User: The target is a DUF4250 domain-containing protein from the Terrabacteria group.

Target sequence: MDKDTLLKMDSYMALSIVNMKLRDEFSSLEDFARYYNIEIKEIQHKLSEIGYEYDCRTNRFISMI

Starting antibody Fv, numbered sequentially along each chain: VH: EVQLVQSGAEVKKPGSSVKVSCKASGGTFSDYFYSWVRQAPGQGLEWMGGIFTGLDVINYAQKFQGRVTITADESTSTAYMELSSLRSEDTAVYYCARLYAYDDASPSNVYSWGQGTLVTVSS VL: NFMLTQPHSVSESPGKTVTISCTRSSGISDLLVVYWYQQRPGSAPTTVIYRYNKRPSGVPDRFSGSIDSSSNSASLTISGLKTEDEADYYCQSLDARDAAFVFGGGTKLTVL

Reply: All structures and binding effects here are computed predictions, not measurements.

User: What does the first step, heavy Asp103 to Tyr, do?

Reply: This CDR-H3 aspartate lies against target Asp10, a like charge. Predicted binding is about the same, so the parent sequence, the best design so far, stays. Tyrosine also rests on Asp10, and removing the repulsion apparently gains little.

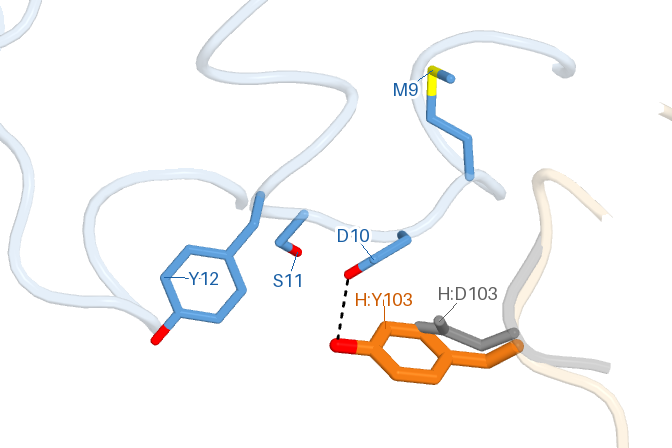
Heavy Asp103 (gray) to Tyr (orange), with target Met9, Asp10, Ser11 and Tyr12 in blue. The close-ups each come from a single predicted structure, whose polar contacts are dashed; the discussion ignores those that don't recur across predictions.

User: And light Leu94 to Tyr?

Reply: Leu94, in CDR-L3, sits against target Met13 and Ser16. The variant is predicted to bind worse and is dropped. Tyrosine only grazes both, suggesting that its ring fits this helical surface poorly.

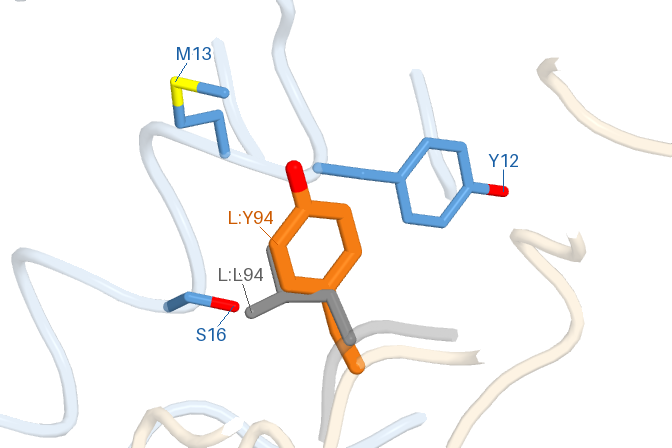
Light Leu94 to Tyr, with target Tyr12, Met13 and Ser16.

User: What about heavy Gly54 to Leu?

Reply: This CDR-H2 glycine hardly reaches target Met1 and Thr5. The mutation leaves predicted binding much as it was and is not kept. Leucine meets Thr5, but that contact seems to add little.

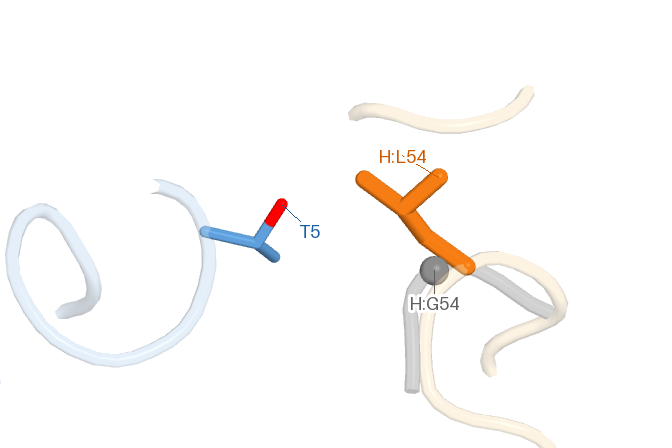
Heavy Gly54 to Leu, beside target Thr5.

User: How does light Arg97 to Asp fare?

Reply: The CDR-L3 arginine brushes target Asn19, Met20, Arg23 and Arg60. With aspartate, the design is predicted to bind better and becomes the parent sequence. Asp97 forms a salt bridge with Arg60, probably turning an unfavorable charge near two target arginines into an attraction.

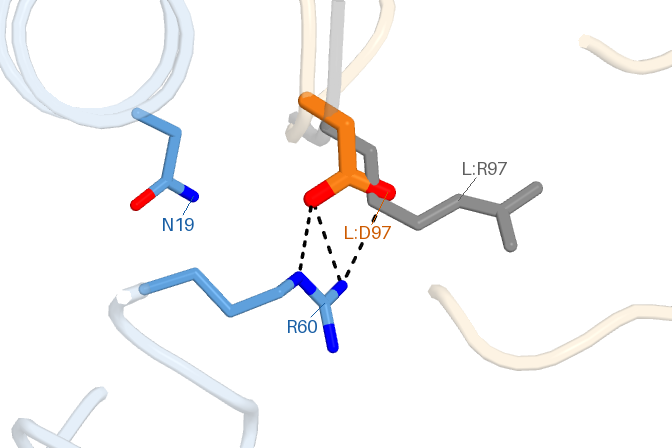
Light Arg97 to Asp, with target Asn19 and Arg60.

User: What if heavy Leu99 to Tyr accompanies light Leu94 to Tyr?

Reply: Both leucines touch target Met13, and the light one also meets Tyr12 and Ser16. The pair is predicted to bind far worse and is discarded. Both tyrosines still reach Met13, but light Tyr94 lacks the Tyr12 contact and light Ala99 loses target Met20. Two large rings may crowd the helix.

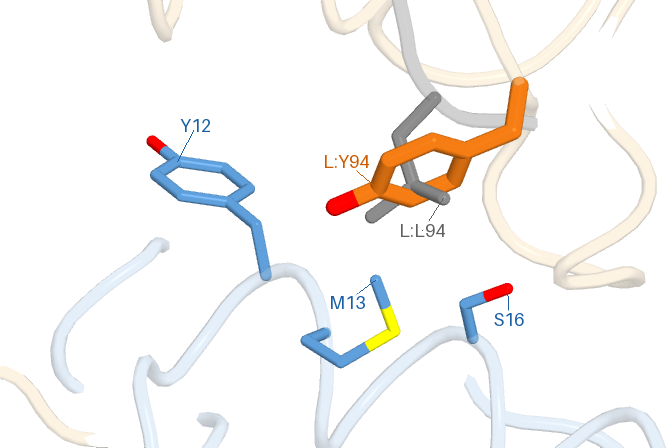
Light Leu94 to Tyr in the double mutant, with target Tyr12, Met13 and Ser16.

User: What does light Asp98 to Thr do?

Reply: Asp98, in CDR-L3, makes a salt bridge with target Arg23. The mutant is predicted to bind worse, so aspartate stays. Threonine scarcely meets Arg23, and the backbone hydrogen bond from light Asp95 to target Ser16 disappears. The charge pair probably helps seat the loop.

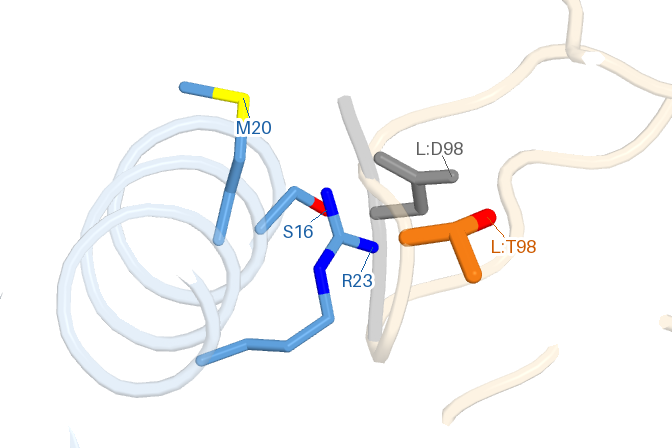
Light Asp98 to Thr, with target Ser16, Met20 and Arg23.

User: And heavy Tyr102 to Val?

Reply: This CDR-H3 ring lies across target Thr5, Lys8 and Met9. The valine variant is predicted to bind worse and is set aside. Its short branched side chain only skims Lys8, Met9 and Asp10, so lost packing with nothing to offset it is a plausible cause.

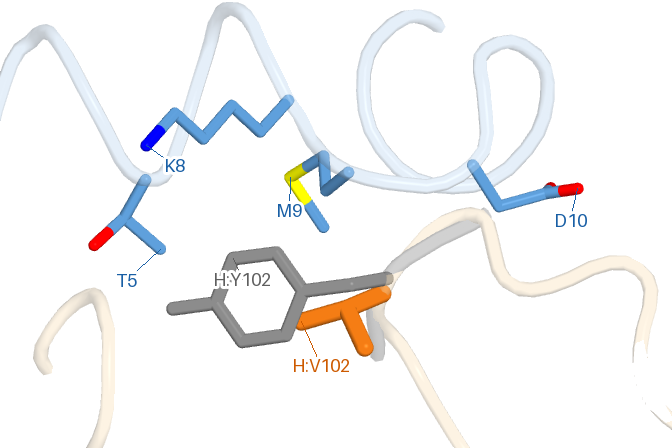
Heavy Tyr102 to Val, with target Thr5, Lys8, Met9 and Asp10.

User: What happens with heavy Leu55 to Glu?

Reply: Leu55, in CDR-H2, nestles among target Thr5, Leu6, Met9 and Ile17. This design is predicted to bind far worse, and the parent sequence stands. Glutamate holds no lasting contact, likely because this largely hydrophobic patch cannot repay the cost of stripping water from a charge.

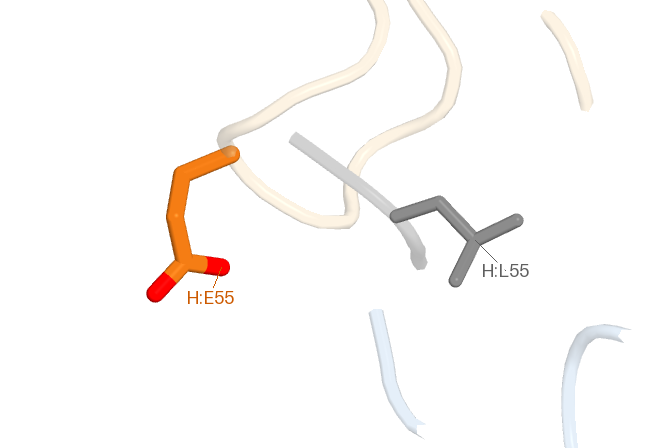
Heavy Leu55 to Glu, with the old binder overlaid on the new pose and no target residue near enough to draw.

User: How about light Ala96 to Leu?

Reply: This CDR-L3 alanine hydrogen-bonds through its backbone to target Asn19. Predicted binding hardly moves, so alanine remains. Leucine keeps the bond and adds contact with target Tyr12 and Leu15, perhaps offset by light Asp95 losing its bond to target Ser16.

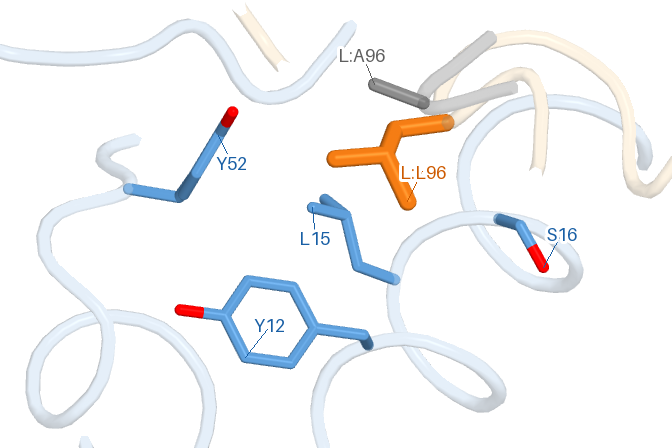
Light Ala96 to Leu, with target Tyr12, Leu15, Ser16 and Tyr52.

User: What comes of heavy Tyr100 to Ile with light Asp97 to Ser?

Reply: Heavy Tyr100, in CDR-H3, has no stable target contact, while light Asp97 pairs with target Arg60. The combination is predicted to bind worse and is dropped. Isoleucine makes no firm contact either, and serine gives up the salt bridge. That loss is a likely cause, though an effect of isoleucine on loop shape cannot be excluded.

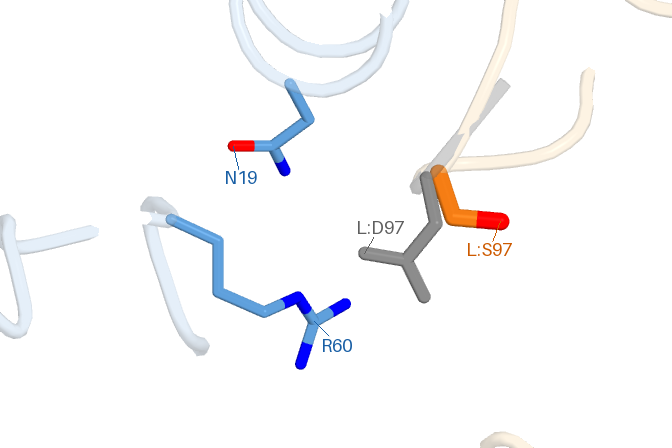
Light Asp97 to Ser, with target Asn19 and Arg60.

User: And light Leu94 to Tyr alone, on the current parent sequence?

Reply: Here leucine contacts target Tyr12, Met13 and Ser16. Again the variant is predicted to bind worse, so leucine stays. Tyrosine meets Met13 and Ser16 but loses Tyr12, consistent with a poorer fit. The drop is smaller than with both tyrosines, implying that heavy Tyr99 carries a cost in that pair.

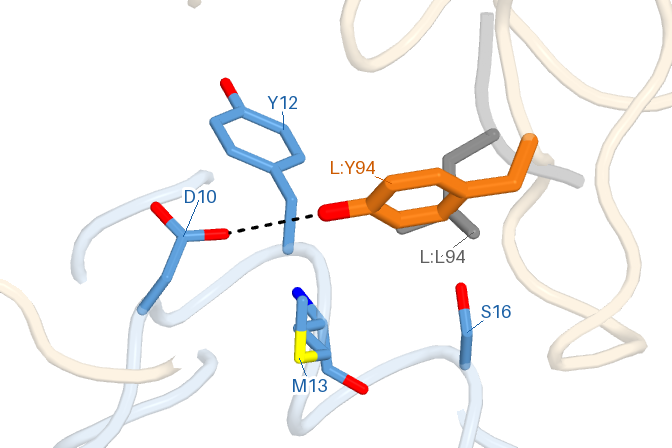
Light Leu94 to Tyr, with target Asp10, Tyr12, Met13 and Ser16.

User: What about heavy Ala101 to Val?

Reply: This CDR-H3 alanine touches target Met13 and shares a backbone-to-backbone hydrogen bond with Asp10. The design is predicted to bind better, and valine joins the parent sequence. It keeps both interactions and also reaches target Met9, probably filling hydrophobic space between the methionines.

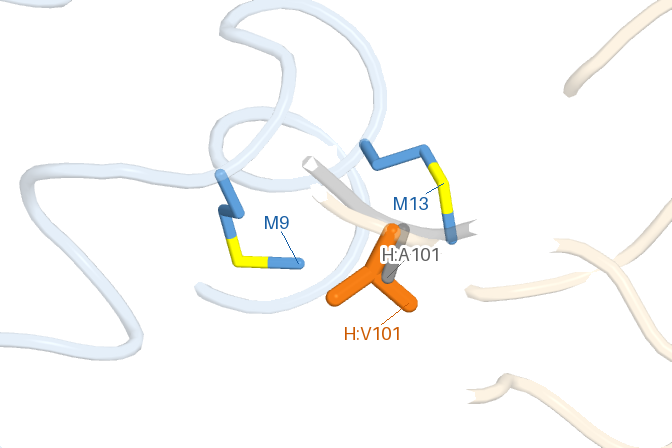
Heavy Ala101 to Val, with target Met9 and Met13.

User: How does a step with heavy Asp103 to Lys and light Leu32 to Asn fare?

Reply: Heavy Asp103 sits near the like charge of target Asp10, and light Leu32, in CDR-L1, leans on target Tyr12. The pair is predicted to bind better, and both mutations carry forward. Lysine lies against target Lys8 and Met9 and bonds backbone to backbone with Lys8, though it approaches the positive target Lys46. Asparagine stays against Tyr12 and adds a hydrogen bond to it. Either new bond could contribute, but neither mutation is tested alone.

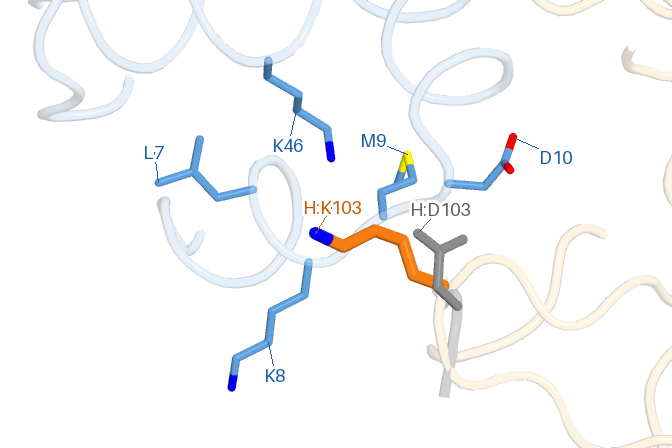
Heavy Asp103 to Lys, with target Leu7, Lys8, Met9, Asp10 and Lys46.

User: And heavy Tyr102 to Gly with light Asp97 to Tyr?

Reply: Heavy Tyr102 covers target Thr5, Lys8 and Met9, and light Asp97 bridges to target Arg60. Predicted binding is roughly unchanged, and neither mutation is kept. Glycine gives up most of that packing, while light Tyr97 trades the salt bridge for packing against target Asn19 and Arg60. The new ring may compensate, but the contacts do not fully explain the result.

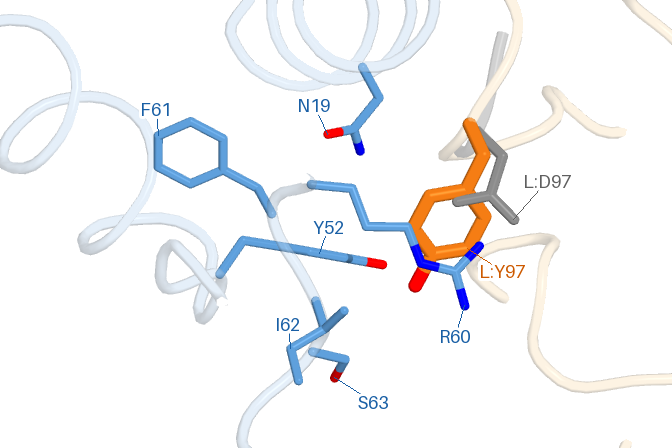
Light Asp97 to Tyr, with target residues including Asn19, Tyr52 and Arg60.

User: What does heavy Tyr102 to Phe do?

Reply: The tyrosine rests on target Thr5, Lys8 and Met9. The variant is predicted to bind about equally well, leaving the parent sequence in place. Phenylalanine keeps those contacts, so the hydroxyl appears dispensable.

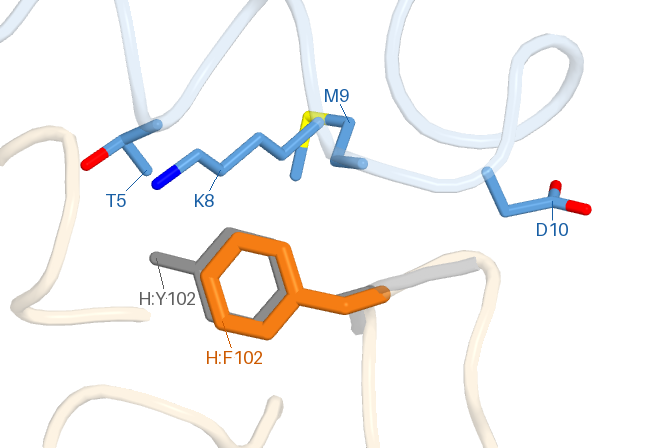
Heavy Tyr102 to Phe, with target Thr5, Lys8, Met9 and Asp10.

User: What about heavy Phe52 to Gln plus light Asp30 to Val?

Reply: Heavy Phe52, in CDR-H2, presses against target Thr5, Met9 and Ile17. Light Asp30, in CDR-L1, hydrogen-bonds to target Tyr52. This double mutant is predicted to bind worse and is discarded. Glutamine finds no consistent partner, and valine touches target Tyr12 but cannot make the hydrogen bond. Either loss could be responsible.

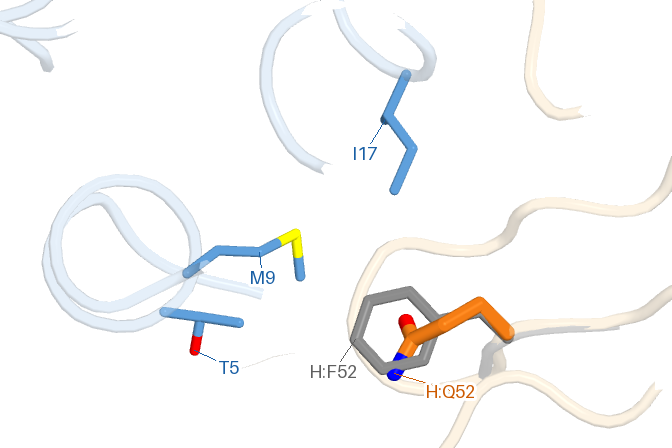
Heavy Phe52 to Gln, with target Thr5, Met9 and Ile17.

User: How about heavy Leu55 to Phe with light Asp98 to Ile?

Reply: Heavy Leu55 now touches target Met1, Thr5 and Ile17, with a backbone bond to Lys21. Light Asp98 meets target Met20 and pairs with Arg23. The design is predicted to bind worse, so both parent residues stay. Phenylalanine reaches further, to target Leu6, Phe32 and Tyr36, while isoleucine has only a backbone bond to Arg23. The missing salt bridge may be to blame, as with threonine there, but phenylalanine's own effect is unknown.

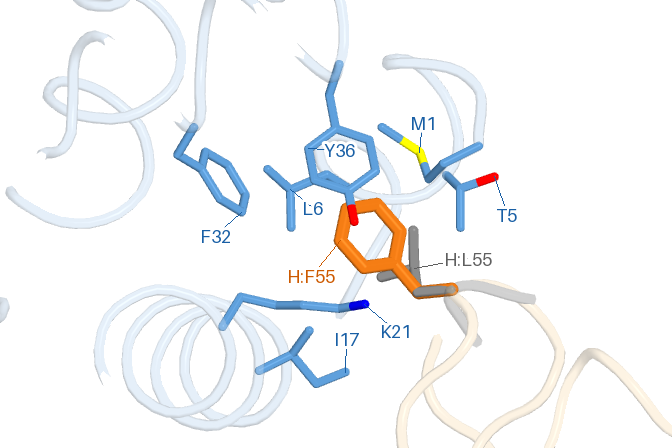
Heavy Leu55 to Phe, with target Met1, Thr5, Leu6, Ile17, Lys21, Phe32 and Tyr36.

User: And heavy Lys103 to Glu?

Reply: The lysine lies along target Lys8 and Met9, near Lys46, with a backbone bond to Lys8. Reversing the charge makes little difference to predicted binding, and lysine stays. Glutamate keeps the backbone bond, hydrogen-bonds to target Ser11 and forms a salt bridge with Lys46. The shared backbone bond may matter more than the charge.

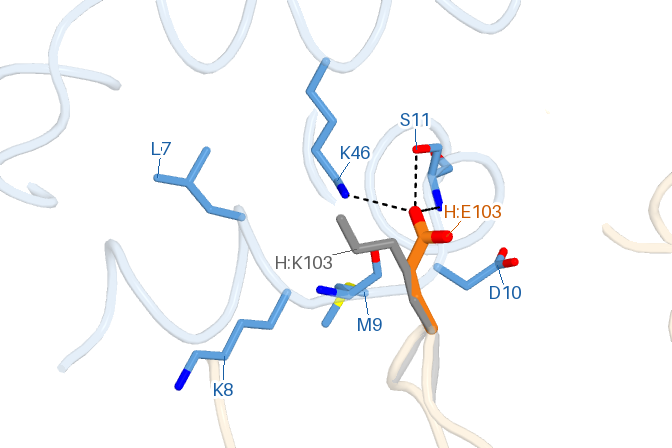
Heavy Lys103 to Glu, with target residues including Lys8, Met9, Ser11 and Lys46.

User: Which design comes out best, and what does this target want?

Reply: The best of the series carries heavy Ala101 to Val, heavy Asp103 to Lys, light Leu32 to Asn and light Arg97 to Asp. It is predicted to bind far better than the start, with a confidently modelled interface.

Its sequence: VH: EVQLVQSGAEVKKPGSSVKVSCKASGGTFSDYFYSWVRQAPGQGLEWMGGIFTGLDVINYAQKFQGRVTITADESTSTAYMELSSLRSEDTAVYYCARLYVYKDASPSNVYSWGQGTLVTVSS VL: NFMLTQPHSVSESPGKTVTISCTRSSGISDLNVVYWYQQRPGSAPTTVIYRYNKRPSGVPDRFSGSIDSSSNSASLTISGLKTEDEADYYCQSLDADDAAFVFGGGTKLTVL

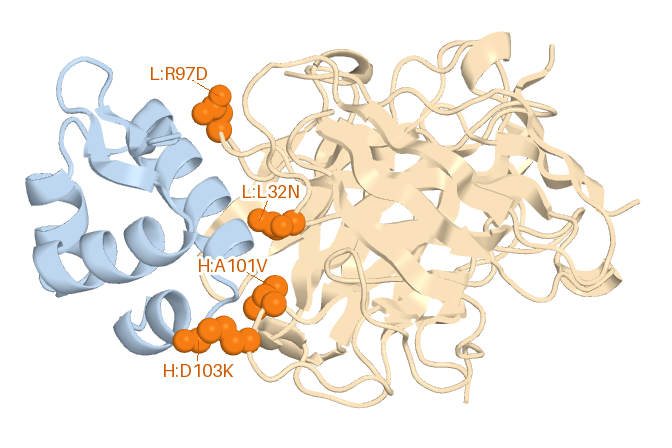
The final complex, with the target pale blue, the binder pale orange and side chains that differ from the start as orange spheres.

The predictions favor hydrophobic cover over target Thr5, Met9 and Ile17, supplied by heavy Leu55, Val101 and probably Phe52. Heavy 102 takes tyrosine or phenylalanine over valine, although glycine is tolerated alongside light Tyr97. Near target Met13, leucine is preferred at light 94 and probably at heavy 99.

They also favor acidic CDR-L3 residues facing the target's arginines: light Asp98 for Arg23 and light Asp97 for Arg60. Backbone hydrogen bonds from heavy 101 and 103 and light 95 and 96 line the site, and heavy 103 accepts either lysine or glutamate. Polar light Asp30 and Asn32 bond to target Tyr52 and Tyr12, though their separate contributions are unresolved.

The predictions argue against glutamate at heavy 55, tyrosine at light 94, especially with another at heavy 99, and losing the acid at light 98. Extra contact alone, as from leucine at heavy 54 or light 96, brings no predicted gain.